The target is a limonene-1,2-epoxide hydrolase domain-containing protein from Pseudomonadota.

Target sequence: MSANTQVVMDFVDAWNARDFDRIMSFFDEDSFYHNLPMDPVTGTAAIRGVLEAFFNSASDIDWVVHAISETADGTVLTERSDKFLINRQWMTLPVMGAFEMDGNIIRKWRDYFDLKTFESEMARVSA

Starting nanobody, numbered sequentially along the chain: QVQLQESGGGLVQPGGSLRLSCAASGTLSDIKGMGWYRQAPGKERELVASIFMEDFKLYAESVEGRFTISRDNVKNTLYLQMNSLKPEDTAMYYCRDLSEDSWGQGTQVTVSS

A model of the two together, with the target as the first chain:
Amino acid sequence: MSANTQVVMDFVDAWNARDFDRIMSFFDEDSFYHNLPMDPVTGTAAIRGVLEAFFNSASDIDWVVHAISETADGTVLTERSDKFLINRQWMTLPVMGAFEMDGNIIRKWRDYFDLKTFESEMARVSA
Amino acid sequence: QVQLQESGGGLVQPGGSLRLSCAASGTLSDIKGMGWYRQAPGKERELVASIFMEDFKLYAESVEGRFTISRDNVKNTLYLQMNSLKPEDTAMYYCRDLSEDSWGQGTQVTVSS
């Protein structure tokens, strides 16, 4: 496992441990975050707002990495199931992610997921 | 630079409802993500509802099913409808552009019998 893939796995572990301060430690003012169905954000204040919204929606979090790889130029690619315990039910979102790394800092993070799948899962657990 | 002003707070009995408003001085549709935060005495501020894009909404577990965030771009106003209010919902409530690191004065919500 490369250094970059280990940092990304450590980031996933921070989510699974529900350690929000540690989650935010992977970003700085130059960090870029893009959930593709949404507009991108840059910098720790904006990133915190988006991540806090997802973090606060769930009483438990279980992100499962099914595959992880690094490209020749150092970008980390993941296939994940991001699971959130909402209203006592597990919401599961299949996600493909790309992480451009700068040491221990995530320089750019893009998550690709199907918006209709997300909306259907959220409606199911909120009913 | 868009300025946001909260209103609609007040005293309400448990089980009651309130609707908070957040009036924008500029164009609300230019704000990519908005949220409602609350701060109870002696507690940290917490994000309880957020809206991204047109209608992508997320809620804190503690308010799920009871609170509804909405946006009216014609009236240039963000809303928080609060139903089934509990004493633990007592707090100062703030609306915020999630990309900014600034806070308004807020509006007080007090839930007591």

The structures and effects on binding described here are a prediction model's presumably reasonable guesses, not measurements.

## Variant 1: Met53Asn and Phe56Gln

With Met53Asn and Phe56Gln in CDR2, predicted binding is far weaker than for the starting nanobody, which remains the template. In the template, Met53 lies against the target's Pro37 and Met38, and Phe56 against its Met38, Phe54 and Phe118. The variant cannot be placed reliably on the target. Polar amides are probably a poor match for this greasy surface, though the two mutations cannot be judged separately.

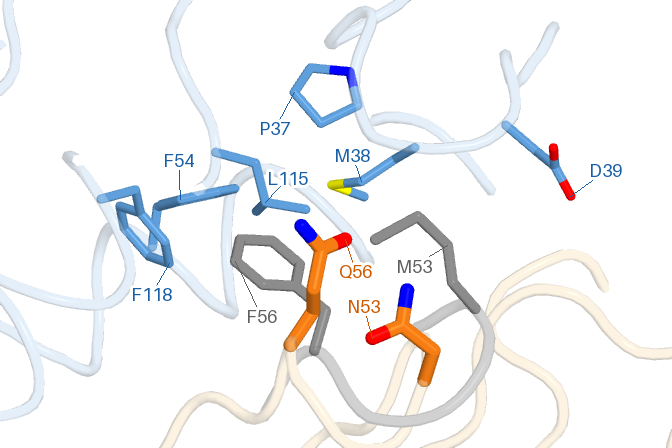
Met53Asn and Phe56Gln, overlaid on the template's pose near target Pro37, Met38, Phe54 and Phe118, with old side chains in gray, new ones in orange and target residues in blue. The close-ups each come from a single predicted structure, whose polar contacts are dashed; a bond that most other predictions lack is treated as absent in the text.

## Variant 2: Leu58Val

Leu58Val, also in CDR2, is predicted to be very harmful and is dropped. The template's Leu58 rests on Ala53 and Phe54 in a target helix, whereas the valine variant has no dependable binding mode. Valine is still hydrophobic, but it is shorter and branches next to the backbone, so it may fail to reach the helix.

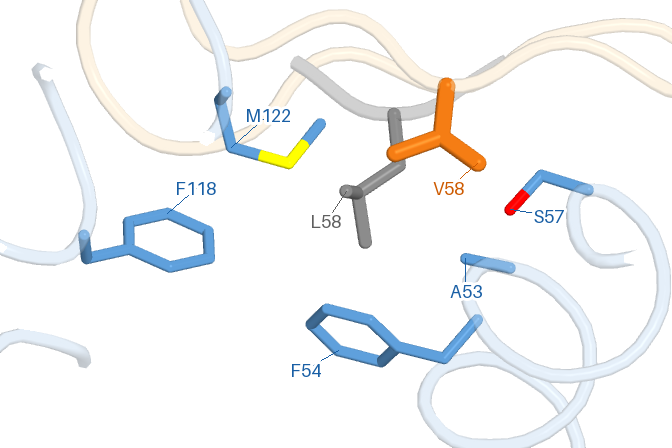
Leu58Val beside target Ala53, Phe54, Ser57, Phe118 and Met122.

## Variant 3: Lys32Asn and Phe52Tyr

Pairing Lys32Asn in CDR1 with Phe52Tyr in CDR2 gives much lower predicted affinity, so the template stays. Lys32 forms a salt bridge with the target's Asp39, and Phe52 sits against the target's Met38, Val50 and Ala53. No convincing complex emerges for the variant. Asparagine gives up the charge pairing and tyrosine brings a hydroxyl into nonpolar surroundings, and either could be responsible.

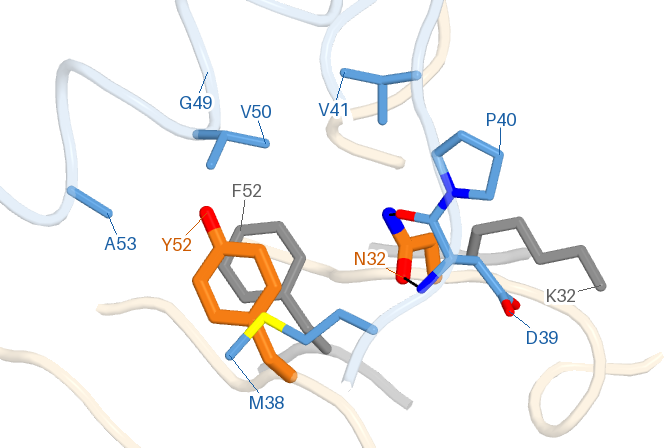
Lys32Asn and Phe52Tyr with target Met38, Asp39, Val50 and Ala53.

## Variant 4: Leu58Met

The Leu58Met variant is inferior by the score and is not kept. Methionine touches the same target residues as leucine, Ala53 and Phe54, but the nanobody's Met53 loses contact with the target's Pro37. The more flexible side chain may seat CDR2 a little differently in this template.

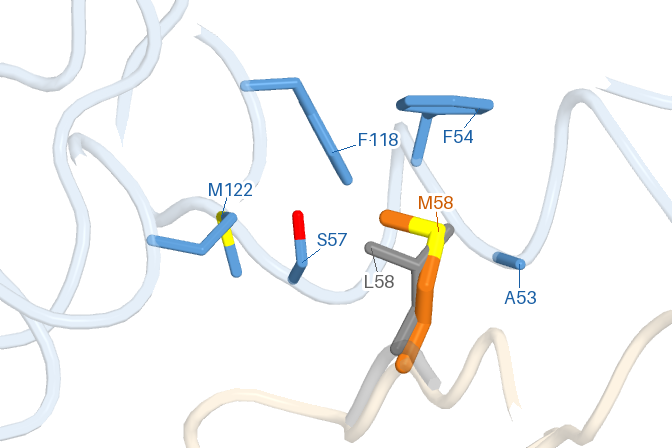
Leu58Met next to target Ala53, Phe54 and Ser57.

## Variant 5: Met53Leu and Phe56Ile

Met53Leu and Phe56Ile together make predicted binding much stronger, and this variant becomes the template. Leu53 keeps methionine's contact with the target's Met38 but leaves Pro37. Ile56 stays on the target's Phe118, trading Met38 and Phe54 for Glu119. Elsewhere, the nanobody's Leu58 now reaches target Met122, and its Arg96 hydrogen-bonds to the backbone of target Ala45.

Unlike the amides of variant 1, these side chains preserve the hydrophobic character of CDR2. Their compact shapes may let it settle better against the target, but the credit belongs to the pair.

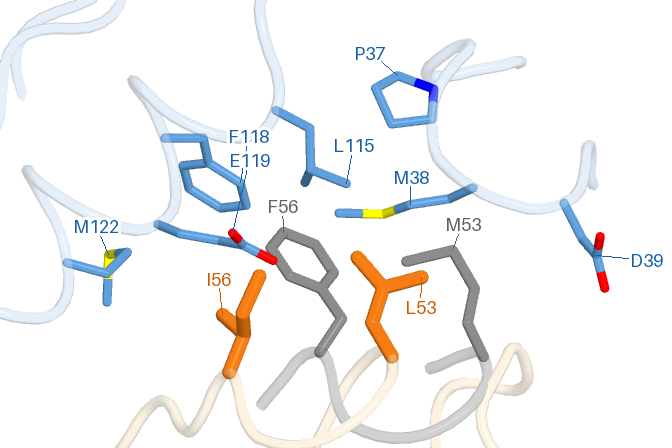
Met53Leu and Phe56Ile among target Pro37, Met38, Phe118, Glu119 and Met122.

## Variant 6: Ile31His and Leu98Arg

Predicted affinity is far lower with Ile31His in CDR1 and Leu98Arg in CDR3, and neither is retained. Ile31 has no lasting contact with the target, while Leu98 lies over the target's helical Gly49. The variant's position on the target is uncertain. Glycine exposes a flat stretch of helix that may suit leucine better than a long, charged arginine, although the histidine could also have disturbed CDR1.

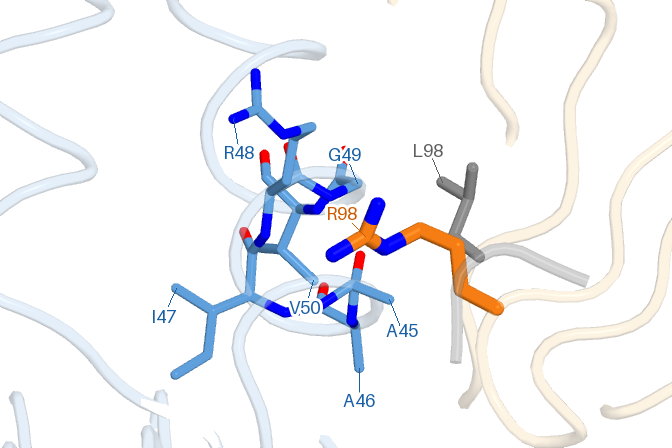
Leu98Arg, overlaid on the template's pose near target Ala45, Ala46, Gly49 and Val50.

## Variant 7: Leu53Tyr and Leu98Val

The combination of Leu53Tyr and Leu98Val is predicted to be harmful, leaving the template unchanged. Where Leu53 touches only the target's Met38, Tyr53 also reaches Pro37 and Leu115 and hydrogen-bonds to the Pro37 backbone. Val98 covers the target's Gly49, as leucine does. These contacts do not explain the decline, and they show that a more extensive interface need not be predicted to bind better.

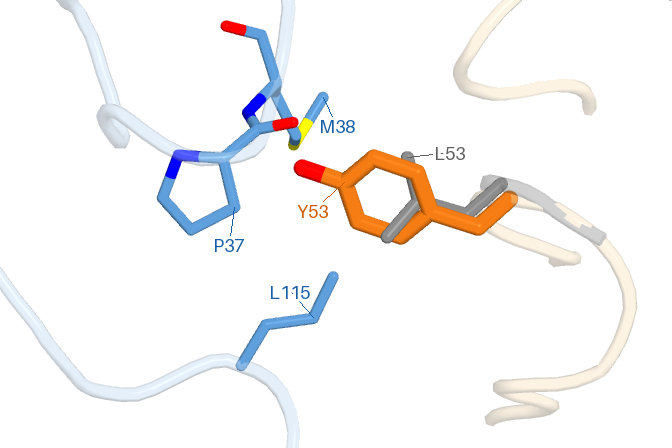
Leu53Tyr with target Pro37, Met38 and Leu115.

## Variant 8: Leu58Met and Asp101Pro

Leu58Met together with Asp101Pro in CDR3 gives weaker predicted binding, and the pair is set aside. Met58 matches leucine's contacts with target Ala53, Phe54, Ser57 and Met122. Pro101 only grazes the target's Ala45, which Asp101 rests against.

The nanobody's Leu53 gains a contact with target Leu115, but there are losses elsewhere. Framework Tyr37 gives up its hydrogen bond and packing with target Glu52, and the nanobody's Arg96 loses its bond to the backbone of target Ala45.

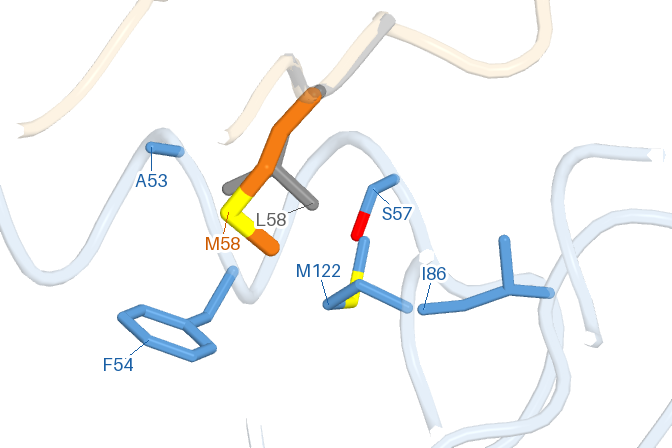
Leu58Met among target Ala53, Phe54, Ser57 and Met122.

## Variant 9: Asp101Pro

On its own, Asp101Pro is inferior to the template by the score and is discarded. Proline again makes only marginal contact with the target's Ala45, and the nanobody's Tyr37 and Arg96 lose the same interactions as in variant 8. Proline alone is therefore enough to produce those losses. Its rigid ring may reshape the base of CDR3 in this template and pull nearby polar groups away from their partners.

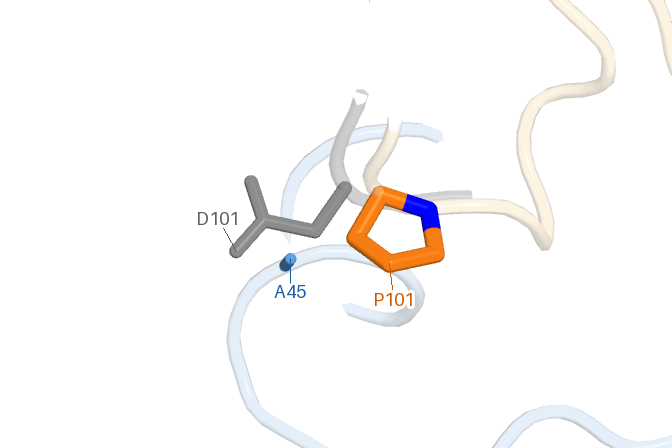
Asp101Pro beside target Ala45.

## Variant 10: Lys32Gln

Lys32Gln raises predicted affinity and is carried into the template. Although Lys32 pairs with the target's Asp39 in the starting design, it has no persistent target contact after the CDR2 mutations of variant 5. Gln32 lies against the target's Met38 and Asp39 and hydrogen-bonds to the Asp39 backbone. The nanobody's Leu53 also picks up target Leu115. A neutral amide that engages the loop's backbone seems more useful than a charge that has lost its partner.

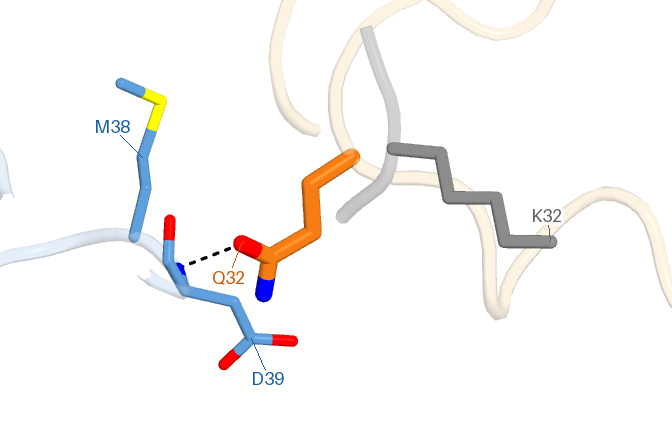
Lys32Gln at target Met38 and Asp39.

## Variant 11: Leu58Met

In the Gln32 template, Leu58Met is predicted to be harmless but no help, so leucine stays. Methionine keeps the contacts with target Ala53 and Phe54 and exchanges Ser57 and Met122 for Phe118. This looks like an even trade within one hydrophobic patch. The contrast with variant 4 suggests that tolerance for methionine depends on the surrounding residues.

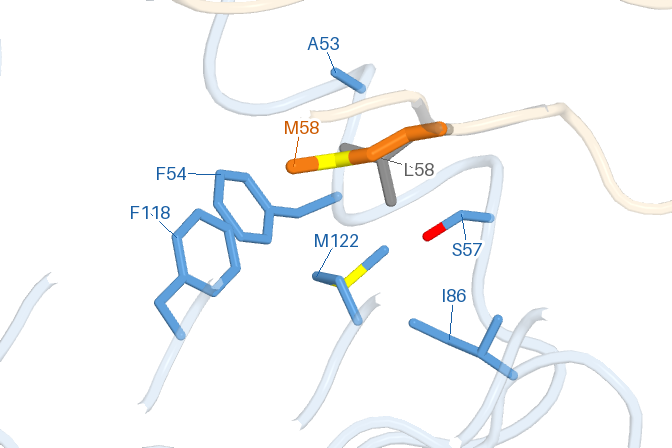
Leu58Met with target Ala53, Phe54, Ser57, Phe118 and Met122.

## Variant 12: Gln32Phe

Predicted binding is weaker with Gln32Phe, and the template keeps its glutamine. The ring touches the target's Met38 and Asp39 and extends to Val41 and Val50, but it cannot make glutamine's hydrogen bond to the Asp39 backbone. The nanobody's Phe52 also loses contact with target Met38. The extra nonpolar contact apparently does not make up for these losses.

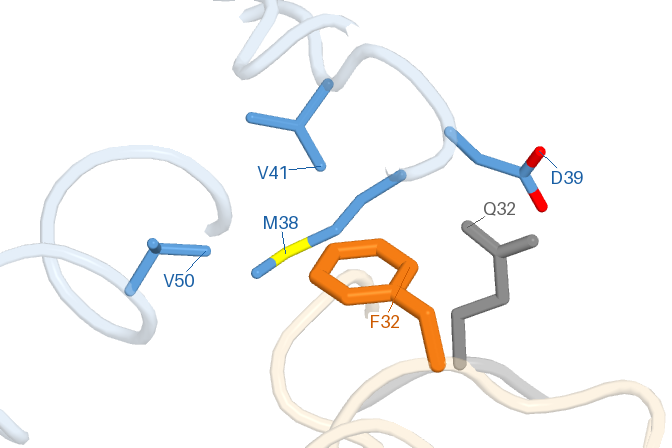
Gln32Phe against target Met38, Asp39, Val41 and Val50.

## Variant 13: Gln32Arg and Leu58Tyr

Gln32Arg with Leu58Tyr is far inferior by the score and goes no further. In the template, Gln32 bonds to the backbone of target Asp39, and Leu58 fits among target Ala53, Phe54, Ser57 and Met122. The variant has no well-defined docked position. Tyrosine may be too bulky for leucine's place, or arginine may fit the target loop poorly despite the acidic residue there.

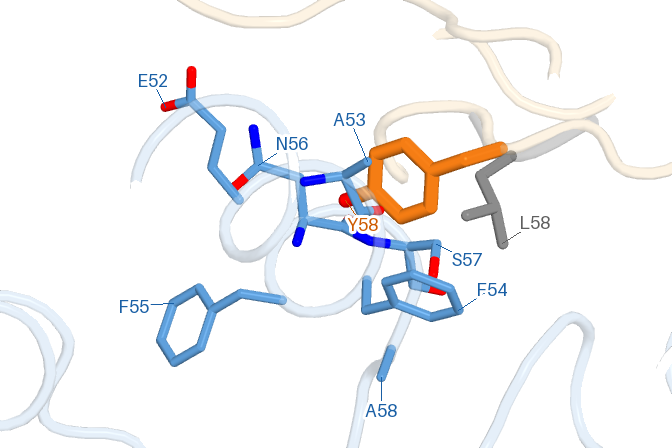
Leu58Tyr, overlaid on the template's pose along target Glu52 to Ala58.

## Variant 14: Ser50Tyr

Ser50Tyr in CDR2 is predicted to be severely harmful, so the template stands. Ser50 just brushes the target's Ala53, and with tyrosine there is no credible model of the complex. A light contact need not mean spare room. The nanobody's Leu47, Phe52 and Leu58 already surround that alanine, and a large ring probably crowds the site.

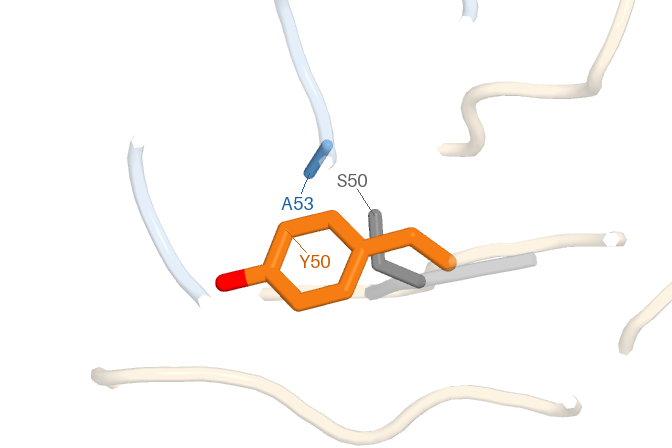
Ser50Tyr facing target Ala53.

## Variant 15: Gly33Tyr

With Gly33Tyr in CDR1, predicted affinity is higher, and the variant takes over as the template. Gly33 has no consistent contact with the target. Tyr33 lies against target Met38, Asp39, Val41 and Val50 and hydrogen-bonds to the Asp39 backbone. The nanobody's Phe52 gains target Phe54, while its Arg96 loses the bond to target Ala45.

The tyrosine covers the same target residues as Phe32 in variant 12. Here, however, the ring appears to fill vacant space, and it adds a hydrogen bond while Gln32 keeps its own.

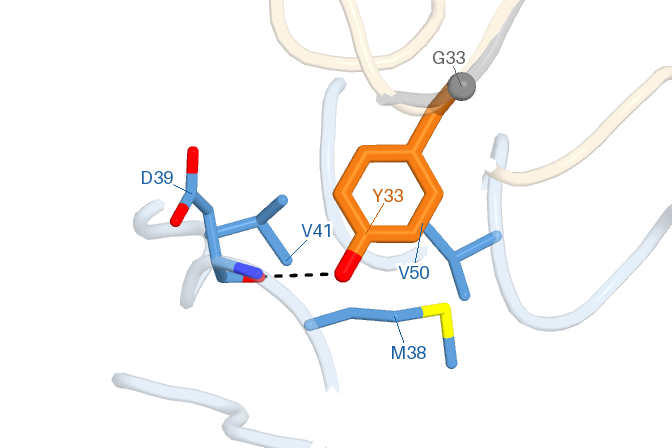
Gly33Tyr against target Met38, Asp39, Val41 and Val50.

## Variant 16: Leu58Met and Asp101Pro

In the Tyr33 template, Leu58Met and Asp101Pro leave predicted binding about the same and are not adopted. Met58 reproduces leucine's contacts with target Ala53, Phe54, Ser57 and Met122, and Pro101 again makes less contact with target Ala45 than aspartate does. This time the nanobody's Tyr37 holds on to target Glu52, and the Arg96 bond is already absent. That may be why the pair costs less than in variant 8.

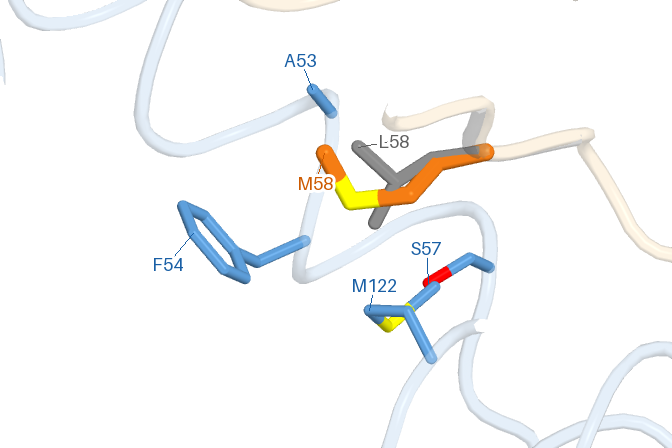
Leu58Met beside target Ala53, Phe54, Ser57 and Met122.

## What the predictions favor

The best design is variant 15, which carries Lys32Gln, Gly33Tyr, Met53Leu and Phe56Ile. Its predicted binding is far stronger than that of the starting nanobody, and its interface is modelled with confidence.

Final sequence: QVQLQESGGGLVQPGGSLRLSCAASGTLSDIQYMGWYRQAPGKERELVASIFLEDIKLYAESVEGRFTISRDNVKNTLYLQMNSLKPEDTAMYYCRDLSEDSWGQGTQVTVSS

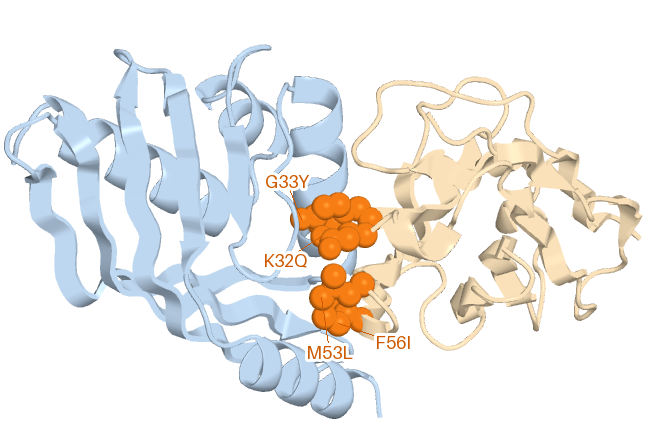
The final complex, with the target in pale blue, the nanobody in pale orange and the side chains that differ from the start as orange spheres.

The predictions favor a hydrophobic CDR2 with side chains of the right size. Nanobody Phe52 covers target Met38, Val50, Ala53 and Phe54, while Leu53 and Ile56 reach the helical surface from target Leu115 to Met122. Position 58 does best with leucine, with methionine tolerated in the later templates, and position 50 appears to need a small residue.

At the target's Met38 and Asp39 loop, the favored side chains both pack and hydrogen-bond to the backbone, as nanobody Gln32 and Tyr33 do. Along the adjacent helix, the framework contributes hydrogen bonds from Tyr37 to target Glu52 and from the backbone at Leu47 and Glu61 to target Asn56. In CDR3, Leu98 covers target Gly49 and Asp101 rests on target Ala45.

The predictions argue against valine at nanobody position 58, tyrosine at 50 and phenylalanine at 32, and proline at 101 never helps. Amides at 53 and 56, tyrosine at 52, 53 or 58, asparagine or arginine at 32, histidine at 31, and arginine or valine at 98 also merit caution, although each fares poorly only as part of a pair.